KOW domain binder: a worked tutorial in reading an interface

The target is a KOW domain-containing protein from Heliorestis; the binder is a 92-residue minibinder.

Target sequence: MDKKLPVRKKRVRPKSIVSPLQYRKRARALLGKVVVLQTRFRTFVGCLVEVKKGYVALKVFSRVGRVFITIRIPVRSIRRLIAFPCP
Starting binder sequence: NIYLKIMIKMLKILIKKIKKAKKKHPKYKKEFSELEENASDLLGIAEDIAEKEEKGEAYPEELSPEFLMMLMMFVLGYKMEYLMILEKIKNQ

Co-folded model of the target and the binder:
């Protein structure tokens, strides 16, 4: 179903898109990989260690404590999630 | 921040090359499209951080040398992936 356009020919640009369900499938494929995860406010780099229905968990290095910590990021807050390129 | 500017320039150049290669080699359209998407997302991330820095709104960790070097590793990795696809084309 084309949301519009008759119009035209249009191609539908995914509007970032991604339903939570589809996004969860994409994130599960990246489990265990180093990722860049952008939210509206901040970008993180770390290992994706958990994917749940409402959040993902990312293991990041904390410079303050000089230790790795796990943070939970709500799926709804994620704008972009990309994995470290593998040859 | 000079690292962000370098990354943005490198990504813009890389994305242009990917788009040209994708048109020139339709058989590899899927591989180039996936690479283009990842490189474009990373470009958007770098541009967003640079914009926040200009406004004084960037999170300090996003400007640290370690963080920015990790992003550069992603940029270089995507450039290497591009070159590997080209090598496959040359060897077929």
């Amino acid at each position: 179903m084309d949301k519009k356009l008759p119009v035209r020919k249009k191609r539908v640009r995914p509007k970032s898109i991604v339903s939570p369900l589809q996004y969860r499938k994409r994130a599960r494929a990246l489990l265990g990989k180093v990722v860049v995860l952008q939210t509206r406010f901040r970008t993180f780099v770390g290992c994706l260690v958990e994917v749940k229905k409402g959040y993902v968990a990312l293991k990041v290095f904390s410079r303050v404590g000089r230790v790795f910590i796990t943070i939970r990021i709500p799926v709804r807050s994620i704008r972009r999630l990309i994995a470290f390129p593998c040859p | 921040n000079i690292y962000l500017k370098i990354m943005i320039k490198m990504l813009k150049i890389l994305i242009k090359k990917i788009k040209k290669a994708k048109k020139k080699h339709p058989k590899y359209k899927k591989e180039f499209s996936e690479l283009e998407e990842n490189a474009s997302d990373l470009l958007g991330i770098a541009e967003d951080i640079a914009e926040k820095e200009e406004k004084g709104e960037a999170y300090p960790e996003e400007l640290s040398p370690e963080f920015l070097m990790m992003l550069m590793m992603f940029v270089l990795g995507y450039k290497m992936e591009y070159l590997m696809i080209l090598e496959k084309i040359k060897n077929q």

Every structure and every outcome here is computed, not measured: the complexes are predicted, then scored at the binding interface.

Problem: The starting design is the first parent, the design each new round is built on. This round applies D41W + I45Q + M70Y. On binder helix 2, Asp41 pairs its charge with the target's Arg80, and Ile45 lies against Val36, Gln38, Thr43 and Arg80. On helix 3, Met70 touches Val45. Characterise the predicted binding outcome.

Solution: Badly impaired binding is predicted, and no reliable placement of the new side chains emerges. One likely factor is Gln45, which is polar where Ile45 met Val36. The parent stays.

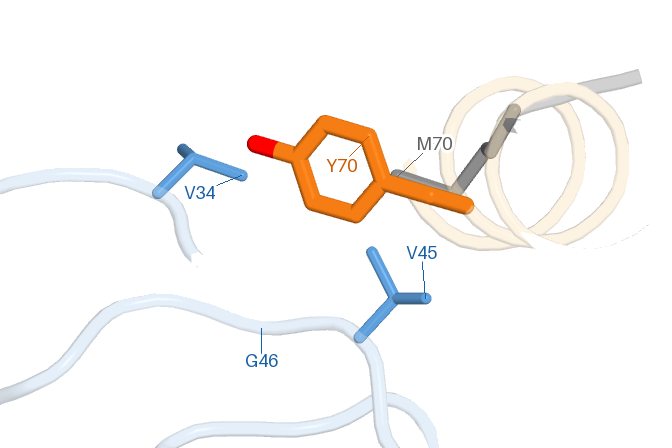
M70Y near target residues Val34, Val45 and Gly46, with the old side chain gray, the new one orange and the target blue. Throughout, dashed lines are the polar contacts of just the one model drawn; a bond that most other predictions lack is treated as absent in the text.

Problem: K52M + E62K. The side chain of binder Lys52, on helix 2, hydrogen-bonds to the target's Phe41 backbone. Glu62, in the loop before helix 3, touches Arg42 and hydrogen-bonds to the Thr43 backbone. Is this variant predicted to outperform the parent?

Solution: No, it falls far short in the prediction, without a trustworthy pose. E62K probably hurts by putting a positive charge beside the target's Arg42. The parent is unchanged.

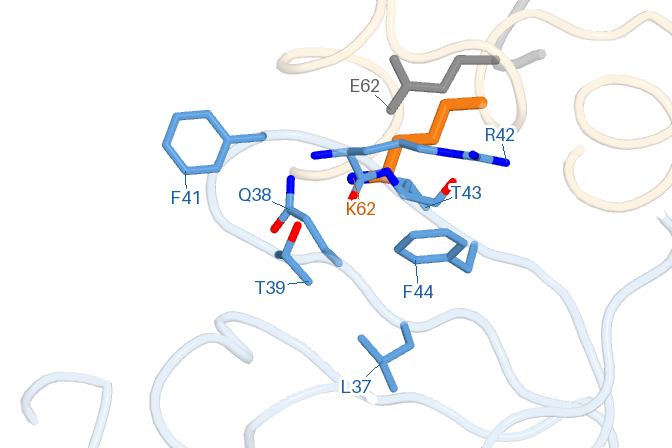
E62K laid onto the earlier design's pose, near target residues Arg42 and Thr43.

Problem: K52S + E66M + L71K + F74M. Besides Lys52, this round alters three residues on binder helix 3: Glu66, in a salt bridge with the target's Arg63; Leu71, against Val36; and Phe74, which spans Val34, Val35, Val36, Ala83, Phe84 and Pro85. Up, down or flat?

Solution: Down, and by a lot, in the model, which cannot settle the new contacts. L71K plausibly contributes, since it sets a charge against a valine. Nothing is carried forward.

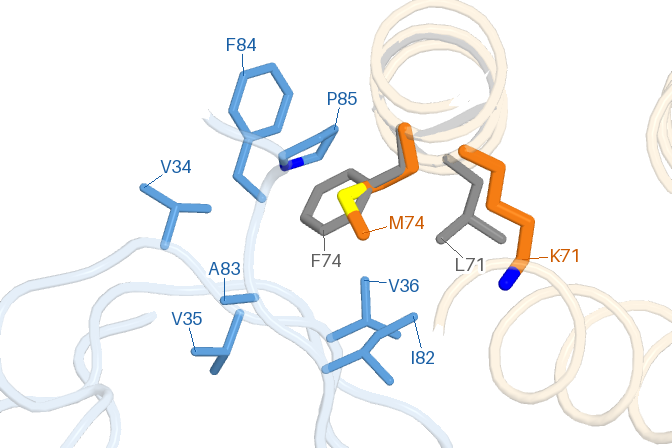
F74M and L71K laid onto the earlier design's pose, near target residues Val34, Val35, Val36 and Phe84.

Problem: I45Y + E66F + E81L. Ile45 and Glu66 hold the contacts already described, while binder Glu81, late in helix 3, only grazes the target's Pro85. Would this help or hurt the interaction?

Solution: Hurt, severely, by prediction, and the pose is unreliable. E66F removes the negative charge that answers Arg63, which may be part of the cause. The parent holds.

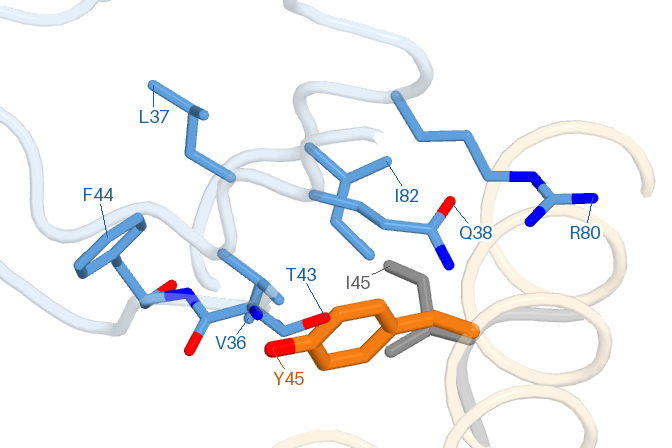
I45Y laid onto the earlier design's pose, near target residues Val36, Gln38, Thr43 and Arg80.

Problem: L42I + Y59D + E61D + F74I. Binder Leu42, on helix 2, touches the target's Ile82. In the loop, Tyr59 rests on Arg42 and Glu61 forms a salt bridge with Arg63. Phe74 keeps its broad contact. Does this sacrifice binding strength?

Solution: Yes, a great deal of predicted strength is lost, and no dependable contacts can be read. F74I gives up an aromatic ring for a smaller side chain, a probable handicap. The parent remains.

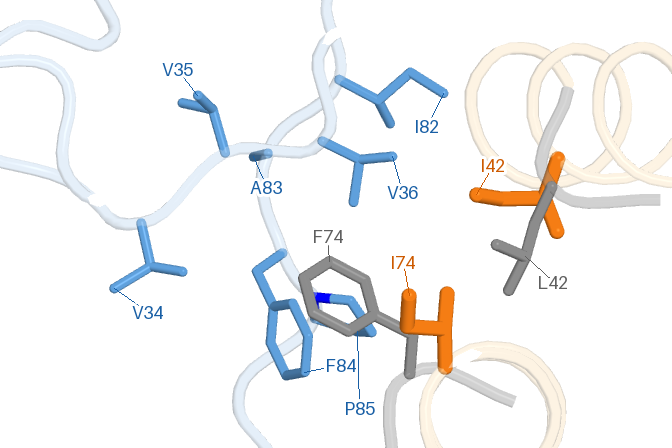
F74I and L42I near target residues Val36, Ile82, Phe84 and Pro85.

Problem: D41L + K52E + Y78R. Asp41 and Lys52 are familiar by now. Binder Tyr78, on helix 3, touches the target's Pro85 and hydrogen-bonds to the Ala83 backbone. Evaluate the effect on predicted affinity.

Solution: Predicted affinity drops sharply, with no clear pose. D41L takes away the negative charge facing Arg80, a likely contributor. The parent is kept.

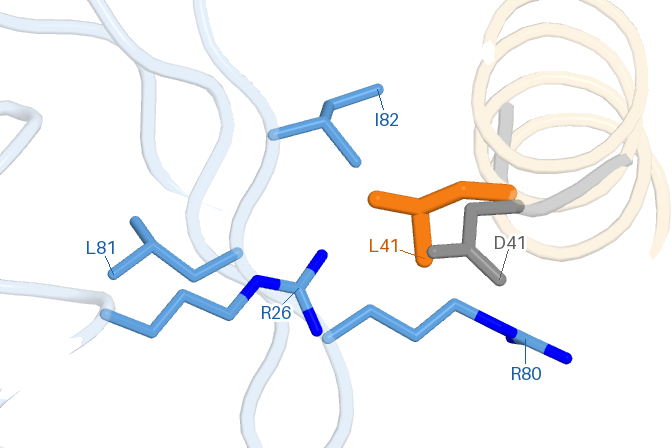
D41L laid onto the earlier design's pose, near target residues Arg80 and Ile82.

Problem: A46L + L71M. Binder Ala46, on helix 2, has no steady contact with the target; Leu71 lies against Val36. Characterise the predicted outcome.

Solution: Improved binding is predicted. Met71 now reaches both Val36 and Val45, while Leu46 still touches nothing steadily. Glu61 gains a salt bridge with Arg42, and Phe67 loses Phe44. The longer, flexible methionine may suit this valine patch, though the two mutations are not separated. Both enter the new parent.

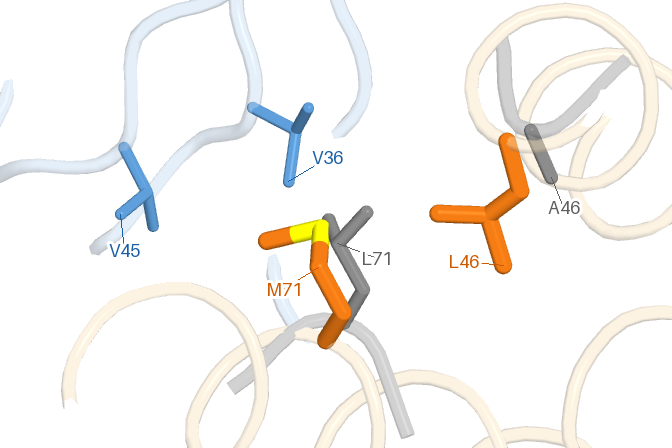
L71M and A46L near target residues Val36 and Val45.

Problem: I8K + M71L. Ile8, on binder helix 1, is away from the target, and the second mutation restores the original leucine at 71. Does this variant outperform the parent in the prediction?

Solution: No, the two perform about alike. Leu71 drops Val45 and keeps Val36; Phe67 regains Phe44, while Phe74 loses Pro85. Leucine and methionine are both hydrophobic, which may be why little changes. The parent keeps Met71 and Ile8.

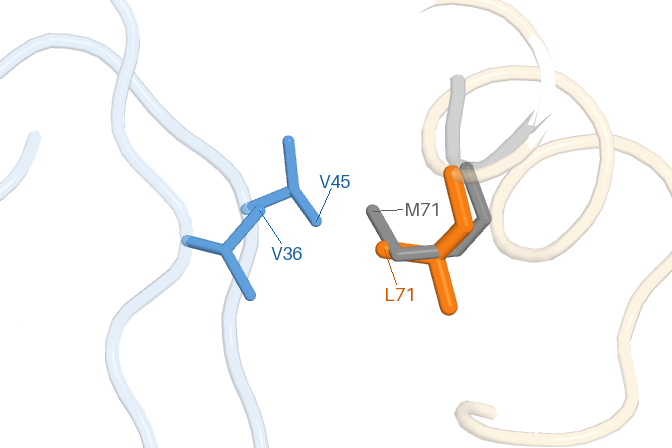
M71L near target residues Val36 and Val45.

Problem: I49L + E81A. Binder Ile49, on helix 2, only brushes the target's Thr43, and Glu81 only brushes Pro85. Up, down or flat?

Solution: Down, steeply, in the prediction, and the pose is lost. Contacts this slight do not explain so large a fall. The parent stands.

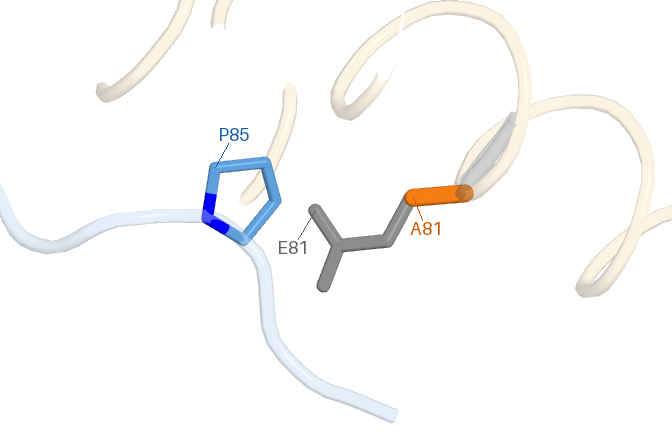
E81A laid onto the earlier design's pose, near target residue Pro85.

Problem: E37D + E61I + F67Y. Binder Glu37, on helix 2, has no steady contact. Glu61 now pairs with the target's Arg42, and Phe67, on helix 3, covers Thr43 and Val45. Would these mutations help or hurt?

Solution: Hurt, heavily, according to the model, which offers no firm pose. E61I discards the charge that pairs with Arg42, a reasonable suspect. The parent is retained.

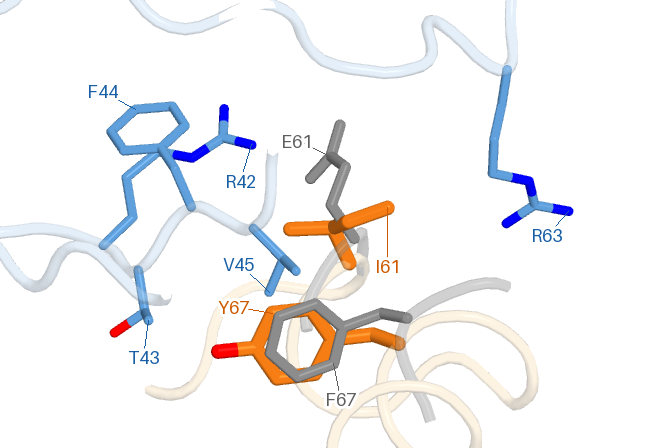
F67Y and E61I near target residues Arg42, Thr43, Val45 and Arg63.

Problem: L42I + K52E + F74Q. Leu42 touches Ile82, Lys52 bonds to the Phe41 backbone, and Phe74 now also reaches Ile82 within its hydrophobic pocket. Is binding strength sacrificed?

Solution: Yes, predicted strength collapses and the contacts cannot be resolved. F74Q places a polar group among valines and Phe84, which probably costs something. No mutation is adopted.

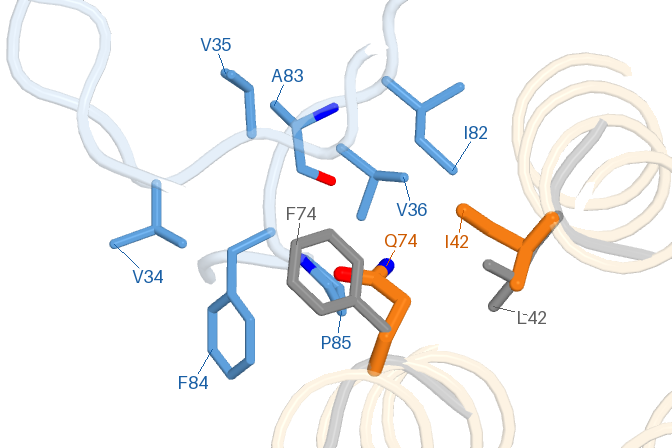
F74Q and L42I laid onto the earlier design's pose, near target residues Val35, Val36, Ile82 and Phe84.

Problem: D41L + I45A + E61P + Y78H. These alter binder residues that meet Arg80 and Ile82 (Asp41), Val36 and its neighbours (Ile45), Arg42 (Glu61), and Pro85 with the Ala83 backbone (Tyr78). Evaluate the effect on predicted affinity.

Solution: Predicted affinity decreases greatly, again with no usable pose. Two negative charges facing target arginines vanish together, which fits the result without proving the cause. The parent continues.

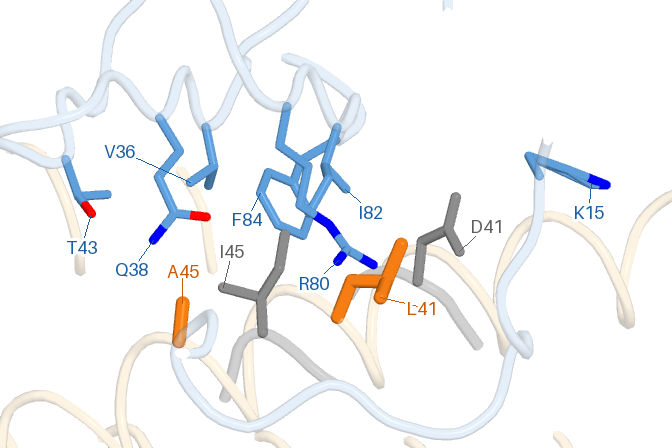
I45A and D41L near target residues Val36, Thr43, Arg80 and Ile82.

Problem: G44Y + K52F + Y59Q + F67N. Binder Gly44, on helix 2, barely meets the target's Arg80. Tyr59 touches Phe41 and Arg42; Lys52 and Phe67 are as before. Characterise the predicted outcome.

Solution: Strongly impaired binding, with no pose worth reading. F67N swaps an aromatic ring for a small polar group beside Val45, a plausible weakness. The parent is untouched.

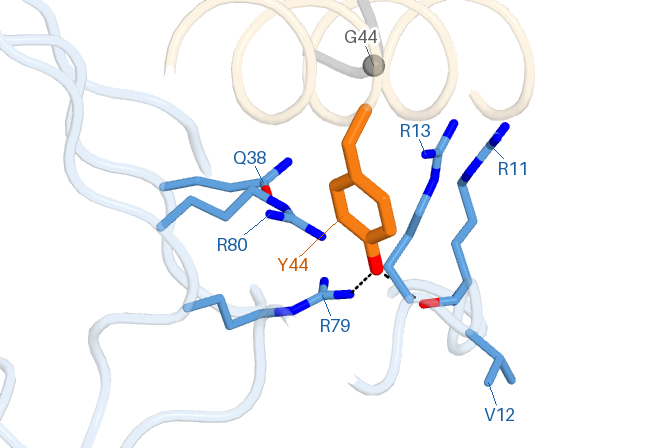
G44Y near target residues Gln38, Arg79 and Arg80.

Problem: K52R + Y59K + E81R. Lys52 holds the Phe41 backbone, Tyr59 touches Phe41 and Arg42, and Glu81 grazes Pro85. Does this variant outperform the parent in the prediction?

Solution: Yes, it does. Arg52 keeps the backbone hydrogen bond, and Lys59 keeps Arg42 but not Phe41. Arg81 sits against Pro85 and hydrogen-bonds to the Cys86 backbone, while Asp48 loses its salt bridge with Arg80. The bond from Arg81 may help, but no mutation is isolated. All three join the parent.

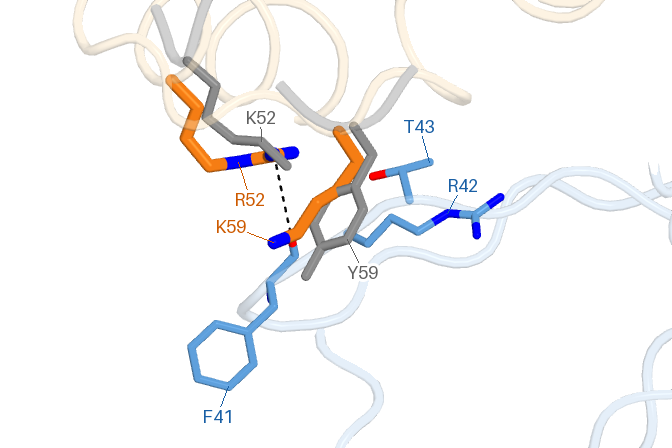
K52R and Y59K near target residues Phe41, Arg42 and Thr43.

Problem: L42I + I49L + K59E + E61S. Leu42 touches Ile82, Ile49 grazes Thr43, and both Lys59 and Glu61 lie against the target's Arg42. Up, down or flat?

Solution: Down, by a wide margin, in the prediction. Yet Ile42 reaches Val36 as well as Ile82, Glu59 still touches Arg42, and Ser61 hydrogen-bonds to it. Met71 loses Val45 and Phe74 loses Ile82, but Tyr78 gains Ile82. These modest shifts do not account for the size of the fall. The parent stays as it was.

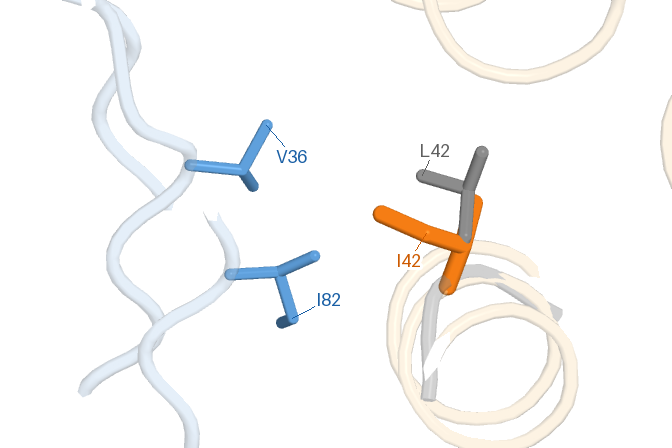
L42I near target residues Val36 and Ile82.

Problem: Y3D + A39L + Y78F + E87I. Only Tyr78 has steady target contacts, with Pro85 and the Ala83 backbone. Would this help or hurt?

Solution: Help, the model predicts. Phe78 gives up the hydrogen bond but touches Ile82 as well as Pro85; the other three still make no steady contact. A less polar ring may suit these neighbours, though the gain belongs to the set. All four are carried forward.

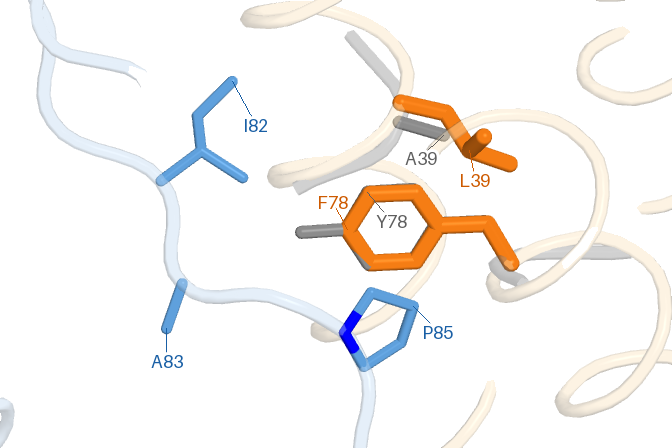
Y78F and A39L near target residues Ile82, Ala83 and Pro85.

Problem: K59L + E66K + F74R. Lys59 touches Arg42, Glu66 pairs with Arg63, and Phe74 fills the pocket from Val34 to Phe84. Does this sacrifice binding strength?

Solution: Yes, a large predicted loss, with no convincing pose. F74R brings a positive charge into a mostly hydrophobic pocket, a likely penalty. The parent persists.

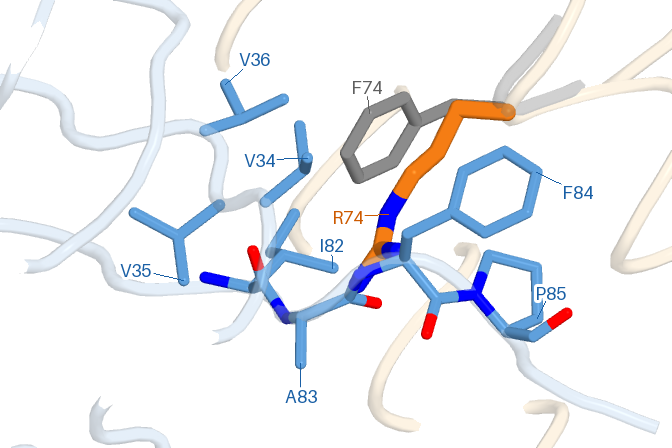
F74R laid onto the earlier design's pose, near target residues Val34, Val36, Ile82 and Phe84.

Problem: R52K + F78Y + R81E. Arg52 now only skims Phe41, Arg42 and Thr43. Phe78 touches Ile82 and Pro85, and Arg81 holds Pro85 and the Cys86 backbone. Evaluate the effect on predicted affinity.

Solution: Predicted affinity decreases, though not drastically. Lys52 and Tyr78 regain backbone hydrogen bonds to Phe41 and Ala83, and Asp48 gains polar contacts with Gln38, Arg79 and Arg80. Glu81 loses the bond to Cys86, one possible cost, but the contacts as a whole do not explain the drop. The parent is not replaced.

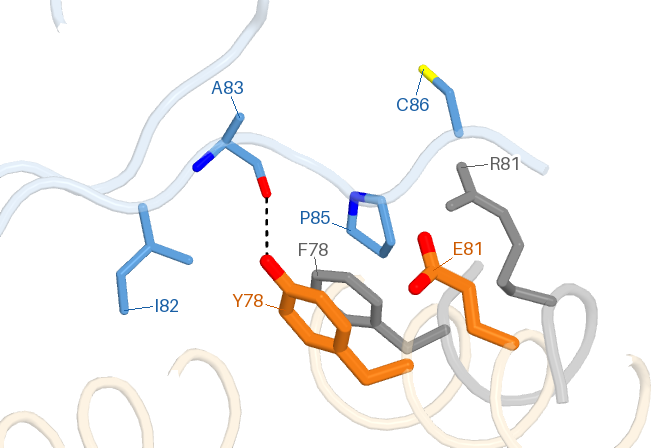
F78Y and R81E near target residues Ile82, Ala83, Pro85 and Cys86.

The best design is therefore the parent from the Y3D + A39L + Y78F + E87I round, which also carries A46L, L71M, K52R, Y59K and E81R. It is predicted to bind far better than the start.

Final binder sequence: NIDLKIMIKMLKILIKKIKKAKKKHPKYKKEFSELEENLSDLLGILEDIAEREEKGEAKPEELSPEFLMMMMMFVLGFKMRYLMILIKIKNQ

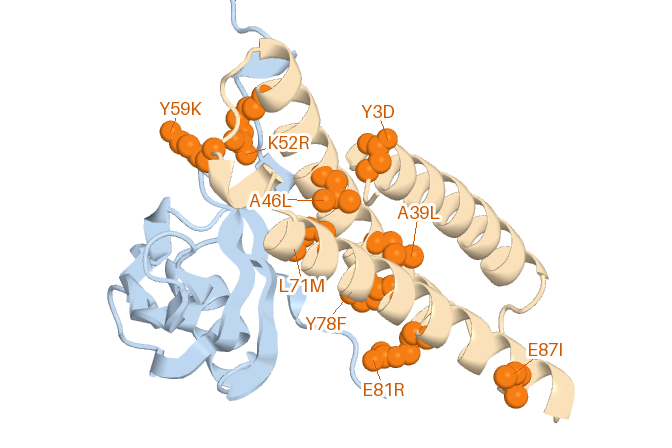
The whole final complex, with the target pale blue, the binder pale orange and the side chains that differ from the start as orange spheres.

What does this target want from a binder? The predictions favor a hydrophobic core with charged edges. Phe74 is the centrepiece, and Met, Ile, Gln and Arg there all appear in rounds that fall sharply. Keep Ile45 against Val36, Leu42 against Ile82, and Phe67 against Thr43 and Val45. Position 71 wants a hydrophobic side chain, with Met and Leu predicted about equal.

Around that core, the target's arginines favor negative partners: Asp41 for Arg80, Glu61 and Glu62 for Arg42, Glu66 for Arg63. Charge is not the whole story, since Lys59 also sits by Arg42 in the best design. At the far end, Phe78 and Arg81 suit the stretch from Ile82 to Cys86, and position 52 appears best left as Lys or Arg.

Avoid polar or charged groups in the valine pocket, and avoid stripping the acids that face arginines. Hold all this with some doubt: mutations always came in groups, so no single one is proven to help or harm.